# Antibody changes at a helical site on an XRE-family regulator

An arginine projects from a helix of the target, beside a hydrophobic patch edged by glutamates. The target is an XRE-family helix-turn-helix DNA-binding transcriptional regulator from Microbacterium sp. RURRCA19A, and the binder is an antibody Fv.

Target sequence: MPSLVRQSDPMNVDEGEHALRRKRVASSIGIFIRETREEKGLSQDSVARISGLSTHAYGCLERGVSPSGRDANPTIDTLLRVSEALEIDLYAIWRIGIRGWQRYSPR

Starting design: VH: EVQLVESGGGLVQPGGSLRLSCAASGFTYNDIDAHWVRQAPGKGLEWVAYINTLIGTISYADSVKGRFTISADTSKNTAYLQMNSLRAEDTAVYYCARGDEDDPGRWYFDYWGQGTLVTVSS VL: DIQMTQSPSSLSASVGDRVTITCRASQSINDRLAWYQQKPGKAPKLLIYSASSLQSGVPSRFSGSGSGTDFTLTISSLQPEDFATYYCQQALKRPLTFGQGTKVEIK

The predicted pose of the binder on its target:
């Protein structure tokens, strides 16, 4: 198996850093979507239904994970549908997601 | 640098009205996530009202519901508090407060204006 | 509504003393707690957010601890400029609520 002695490649693009940024973006979007839904008094079931997602899949999105347990990576179409269900502009979701990426800038 | 400037306070009789303004500068984004917090003379802090234009929500303390209206004009970076049917117990310094624009909805107040005094007396 | 109770209402201490102020929530607020300092004639200033995170520009002698219902603000070595009234604030649910304040006087 390749895994027994393979060292991580030294890369010009830090794959570990990139993965951490993606995770923070997914988490930031998930938290924002949950807080927005709760602030507007909507149930997960109702937002999921309007968005065309199962309630399980929607719940995973709020937790920043995919239904398979990896970091969430929703399609643009999914985010558009969720934004419509929450009665917010997609810009709101993207504004928050982008800040999660930018905040991981090493100093 | 971020600045918040309240205006519109003054002396008013019970039953009267005032409109407070909170002009903001130094923020990156045009959306407004603003709170009004008041402090009666010699007393503690009381949260009054909240507007979040990013997600379209408004909320009031029970003590002011039906009498006060919060609003915002994002093109002017200004939040407003229309205060109607004023009572003696509304006498306070009114602060505009805002959080970090990168953490909307967390409700920690990084920025405060210097406050505007509202006095309601006969 | 979540009530916030501070203790003590006032205290006197000497420069260099360790000062501890407590705040109790009427129900769990997780870590959604802020501490503010207010000097006479001035607006409050954020010291601590998320129960224990130090706000940028705040001296390291200030620290916060706790979660759930019981929270503490500590000033490890009181300085003359720390004369003020201190407020806790829960940031979990509207209406947002503050403790009644603790006035710190220097002997």

Numbering is sequential along each chain. The arginine, target R95, initially meets VH Y29, D31 and E101. VH L54 and I55 cover the patch around target F32, while VL R94 pairs with target E39. All structures and binding outcomes here are computed predictions, with nothing measured.

## Trial 1: VH D102E/W107H

VH D102E/W107H strengthens the modelled interaction and becomes the working design. In CDR-H3, the longer E102 trades a salt bridge with target R99 for a backbone hydrogen bond, and VH D103 takes up the bridge. VH W107 only grazes target E39, and H107 has no steady partner. VH L54 gains target I96, while VH Y50 and T57 lose hydrogen bonds to target E39. The added packing may help, but neither change can be credited alone.

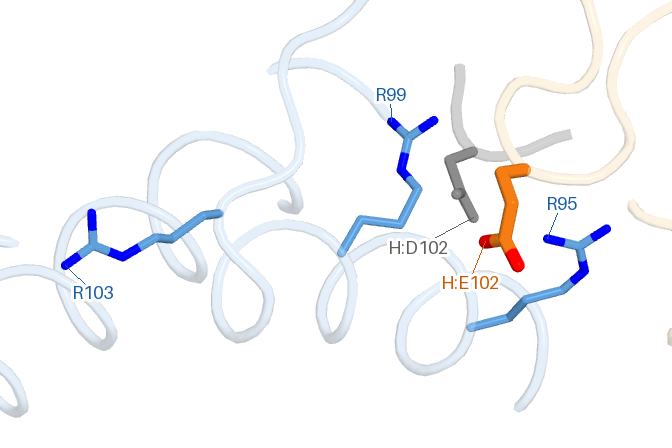
VH D102E, with the old side chain gray, the new one orange, and target R95, R99 and R103 blue. Each close-up shows one of several predicted models, with close polar atoms joined by dashes; the text follows the consensus of the predictions, so the two can differ.

## Trial 2: VH D31Y and VL R94L

With VH D31Y and VL R94L, binding is far less likely, by the model. The original residues form salt bridges with target R95 and E39, respectively. Neither replacement is charged, which may explain why the variant cannot be placed reliably on the target.

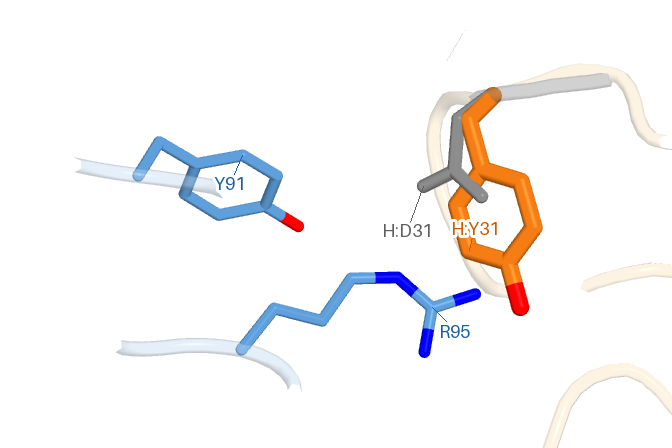
VH D31Y overlaid on the earlier pose, beside target Y91 and R95.

## Trial 3: VH D100N/R106G

The modelled interaction gets much weaker with VH D100N/R106G. In the working design, VH D100 pairs with target R107, while VH R106 pairs with target E35 and hydrogen-bonds to the target R107 backbone. The variant has no dependable pose, possibly because both charges disappear and glycine loosens the loop.

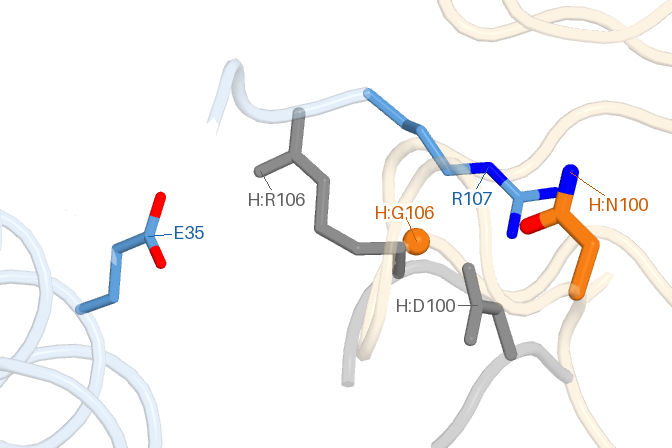
VH D100N/R106G overlaid on the earlier pose, with target E35 and R107.

## Trial 4: VH T57V/P104Y

VH T57V/P104Y weakens the modelled interaction. Valine keeps threonine's contact with target K40 but loses E39, and tyrosine rests against target F32 where proline meets I96. VH H107 gains a hydrogen bond to target E39, but lost contacts with target R95 and R99 may outweigh it.

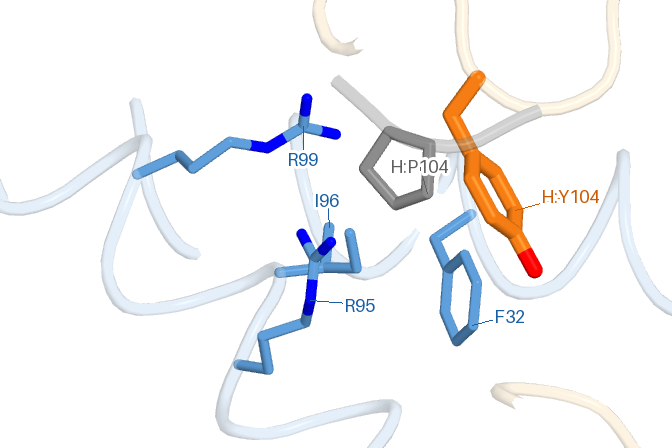
VH P104Y among target F32, R95, I96 and R99.

## Trial 5: VH I55V/P104A

By the model, VH I55V/P104A is far less likely to bind. Isoleucine touches target F32, T36 and I88, and its backbone hydrogen-bonds to K40; valine retains only F32. Alanine gives up proline's contact with target I96 and merely brushes E35. The Fv adopts a different pose, suggesting that the smaller side chains fill the site poorly.

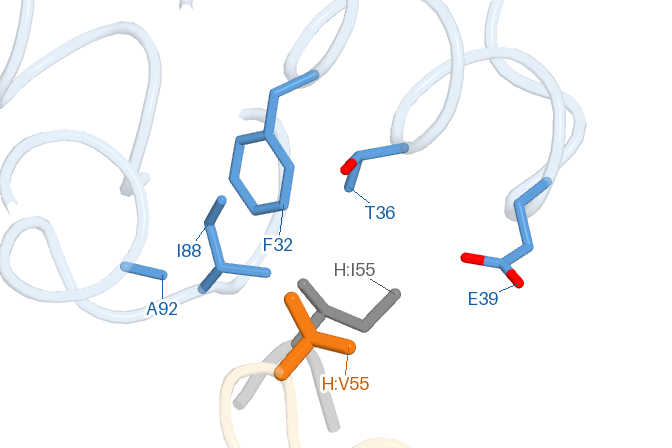
VH I55V with target F32, T36, E39, I88 and A92.

## Trial 6: VH I55T/R106E

VH I55T/R106E makes the modelled interaction much weaker. Threonine puts a hydroxyl where isoleucine meets target F32 and I88, and glutamate reverses the charge paired with target E35. Either could be costly, although no reliable pose emerges to show how.

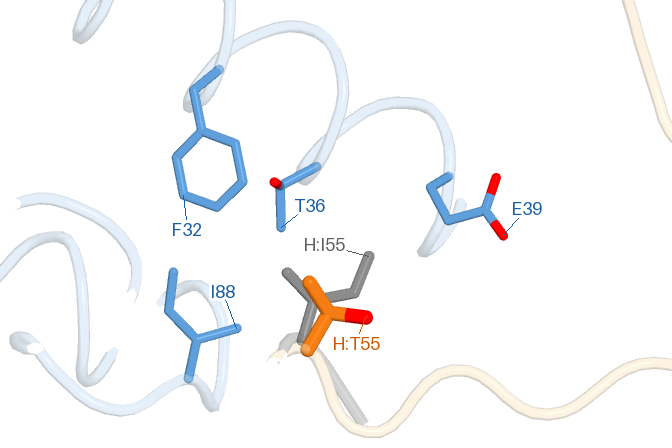
VH I55T overlaid on the earlier pose, near target F32, T36, E39 and I88.

## Trial 7: VH I32P/G56F

After VH I32P/G56F, the model finds binding far less likely. Neither original residue has a steady target contact, and the variant's placement is uncertain, so contacts do not explain the result. Proline may distort CDR-H1, or phenylalanine may crowd CDR-H2.

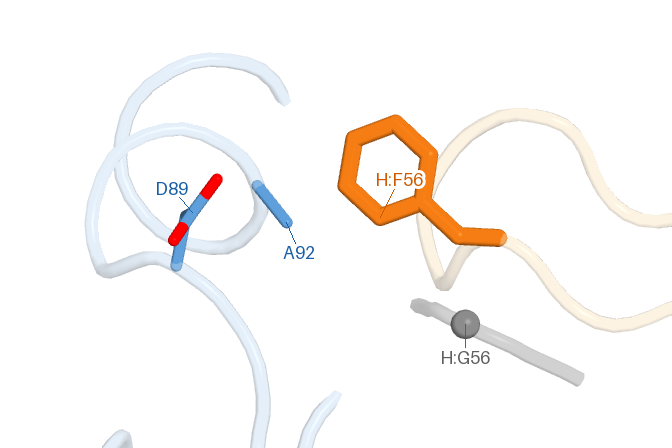
VH G56F beside target D89 and A92.

## Trial 8: VH D31L and VL R94L

Combining VH D31L with VL R94L greatly weakens the modelled interaction. The charges paired with target R95 and E39 again disappear, leaving no convincing pose. Because trial 2 shares VL R94L, that change alone could account for both results.

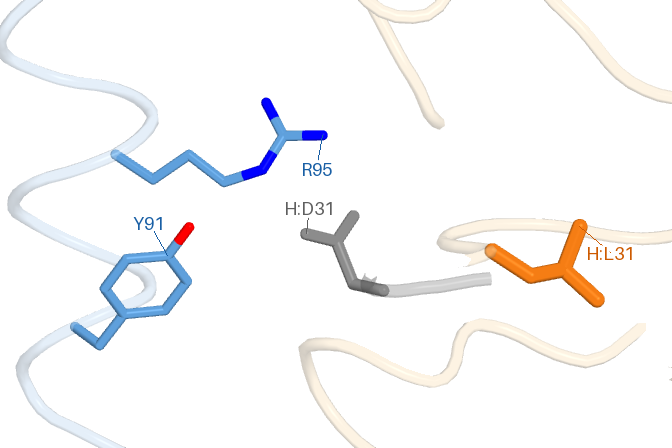
VH D31L overlaid on the earlier pose, with target Y91 and R95.

## Trial 9: VH G56N/D103S

VH G56N/D103S is more likely to bind, by the model, and both changes enter the working design. Asparagine hydrogen-bonds to the target E87 backbone, where glycine has no steady contact. Serine gives up aspartate's contacts with target R99 and R107 and only skims E35.

The pose shifts: VH E101 and E102 now lie against target R95, with E101 adding a salt bridge, while VH D31, L54 and T57 lose some packing. The new polar contacts plausibly outweigh these losses, though neither change is tested alone.

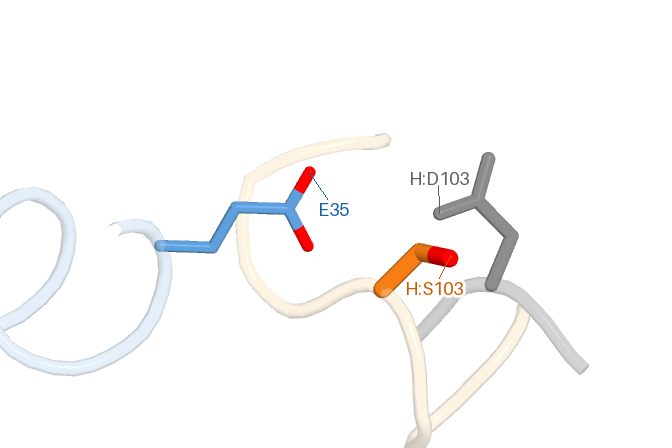
VH D103S near target E35, with the old binder overlaid on the new pose.

## Trial 10: VH F27L/G105K

The modelled interaction weakens with VH F27L/G105K. VH position 27 has no steady target contact before or after, and lysine, like glycine, only grazes target E35, forming no salt bridge. VH E101 and E102 lose their newly gained contacts with target R95, although that need not be the cause.

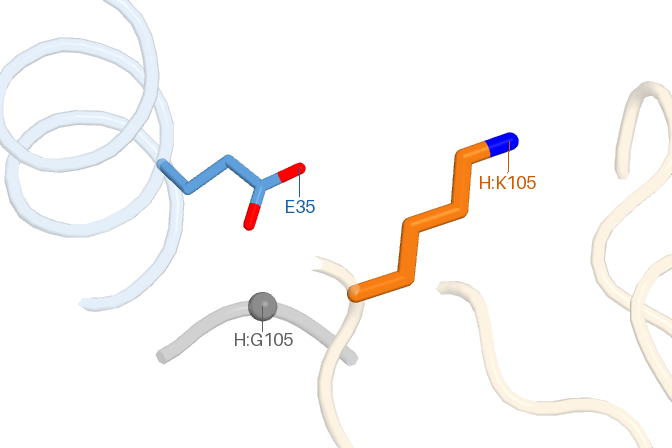
VH G105K near target E35, with the old binder overlaid on the new pose.

## Trial 11: VH G99L/G105V

VH G99L/G105V leaves the modelled interaction about the same and is not kept. VH position 99 still lacks a steady partner, while valine settles against target F32, E35 and E39. The target R95 contacts lost in trial 10 disappear here too. Valine's packing may compensate, along with other contacts to target R95 and a salt bridge from VH D100 to target R107.

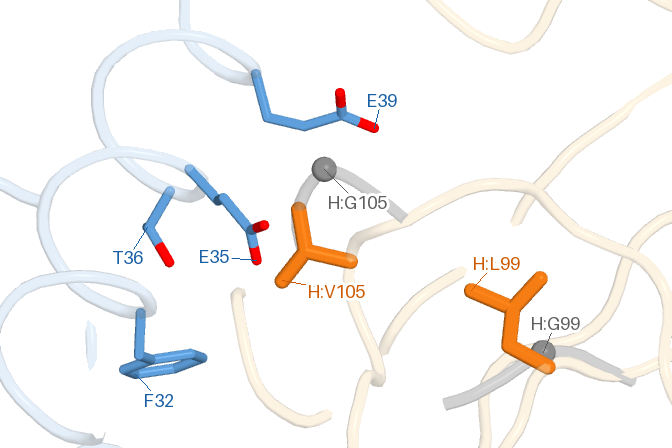
VH G99L/G105V with target F32, E35, T36 and E39, the old binder overlaid on the new pose.

## Trial 12: VH P104Y/G105V

With VH P104Y/G105V, the modelled interaction gets far weaker. Proline covers target F32, E35, T36 and E39 in the working design. Tyrosine instead meets target F32, I96 and R99, while valine contacts E35 and E39. The pose shifts, costing the hydrogen bond to target E87 and some packing against Y91 and R95. Since trial 11 tolerates the valine, the bulky tyrosine is the likelier cause.

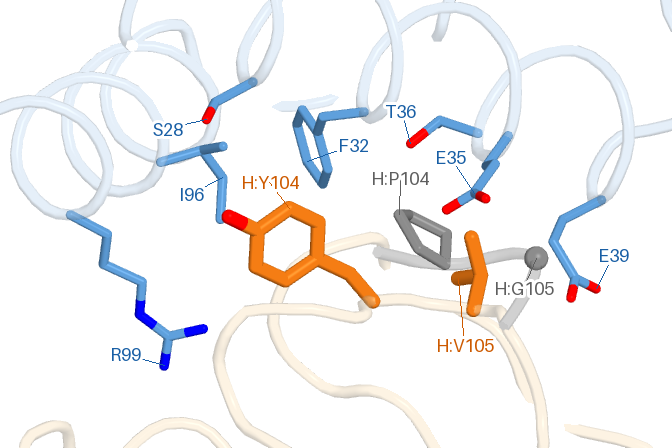
VH P104Y/G105V with target F32, E35, E39, I96 and R99, the old binder overlaid on the new pose.

## Trial 13: VH Y50R/R98Y

By the model, VH Y50R/R98Y is about as likely to bind, and the working design stands. Arginine turns a glancing contact with target E39 into a salt bridge, while VH position 98 remains without a steady partner. VH P104 loses target E39, and VH T57 regains target K40. The bridge may add little because VL R94 already pairs with that glutamate.

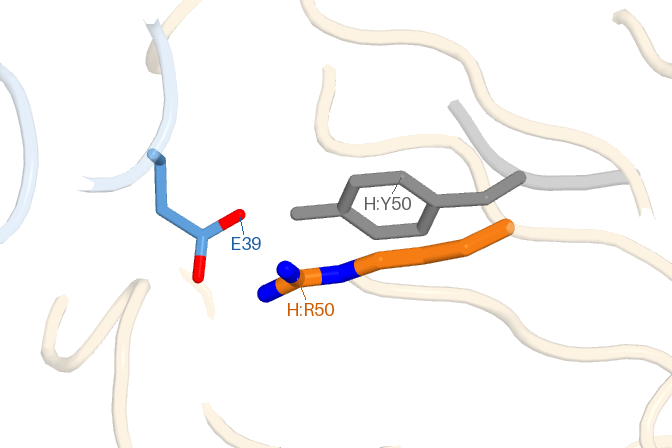
VH Y50R beside target E39.

## Trial 14: VH D31W/I55Y

VH D31W/I55Y sharply weakens the modelled interaction. Tryptophan removes the carboxylate that engages target Y91 and R95, and tyrosine replaces the isoleucine fitted among target F32, T36, E39 and I88. No trustworthy pose results; lost charge and excess bulk are both plausible reasons.

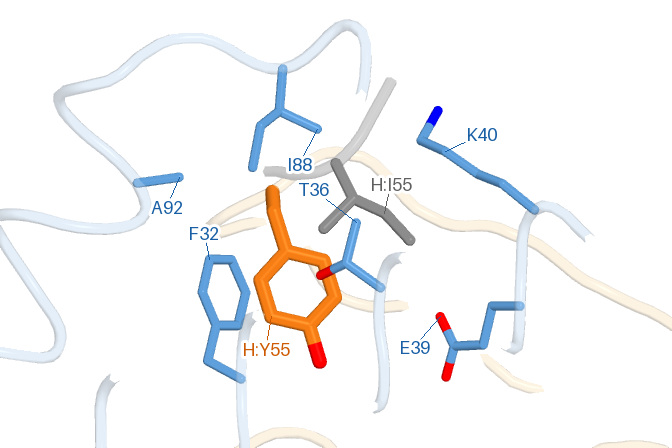
VH I55Y among target F32, T36, E39, K40, I88 and A92.

## Trial 15: VH Y29K/S103E

The model makes binding far less likely for VH Y29K/S103E. Tyrosine lies against target R95 and R99, whereas lysine keeps only R95 and may be repelled by both. Glutamate reaches target Y104, P106 and R107, which serine does not. The pose shifts and VH E101 and E102 lose packing against target R95, so the added contacts with the target's tail appear insufficient.

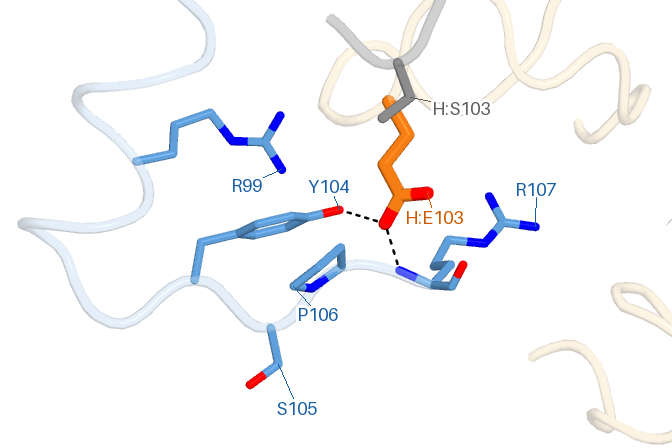
VH S103E with target R99, Y104, P106 and R107, the old binder overlaid on the new pose.

## Final design: VH G56N/D102E/D103S/W107H

The best design carries the changes from trials 1 and 9. Its modelled interaction is much stronger than the starting design's, with moderate confidence in the predicted interface.

Final sequence: VH: EVQLVESGGGLVQPGGSLRLSCAASGFTYNDIDAHWVRQAPGKGLEWVAYINTLINTISYADSVKGRFTISADTSKNTAYLQMNSLRAEDTAVYYCARGDEESPGRHYFDYWGQGTLVTVSS VL: DIQMTQSPSSLSASVGDRVTITCRASQSINDRLAWYQQKPGKAPKLLIYSASSLQSGVPSRFSGSGSGTDFTLTISSLQPEDFATYYCQQALKRPLTFGQGTKVEIK

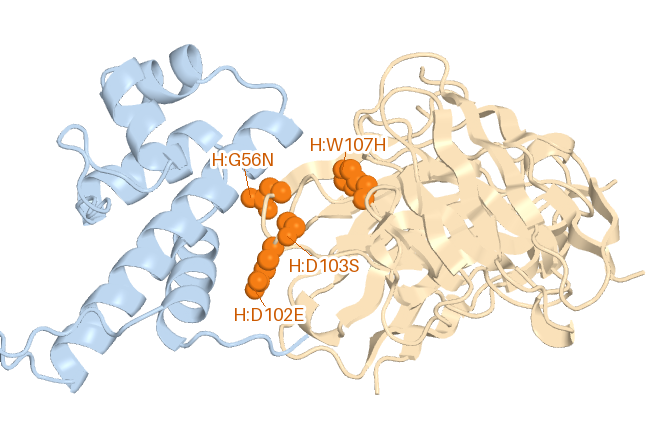
The final complex, with the target pale blue, the binder pale orange and side chains that differ from the start as orange spheres.

## What the target wants

The predictions favor a hydrophobic centre bordered by complementary charges. Aliphatic VH L54 and I55 and compact VH P104 cover the surface around target F32. Acidic VH D31, E101 and E102 surround target R95, with aromatic VH Y29 against both R95 and R99. Basic VL R94 and polar VH H107 engage target E39, while the small amide of VH N56 reaches the target E87 backbone.

The predictions disfavor variants that shrink, enlarge or add polarity to VH I55, put tyrosine or alanine at VH 104, place lysine at VH 29, or strip the charged partners of target R95 and E39. Every trial pairs two changes, so these single-position preferences remain inferences. Extra contacts with the target's tail, or another salt bridge to target E39, do not guarantee stronger predicted binding.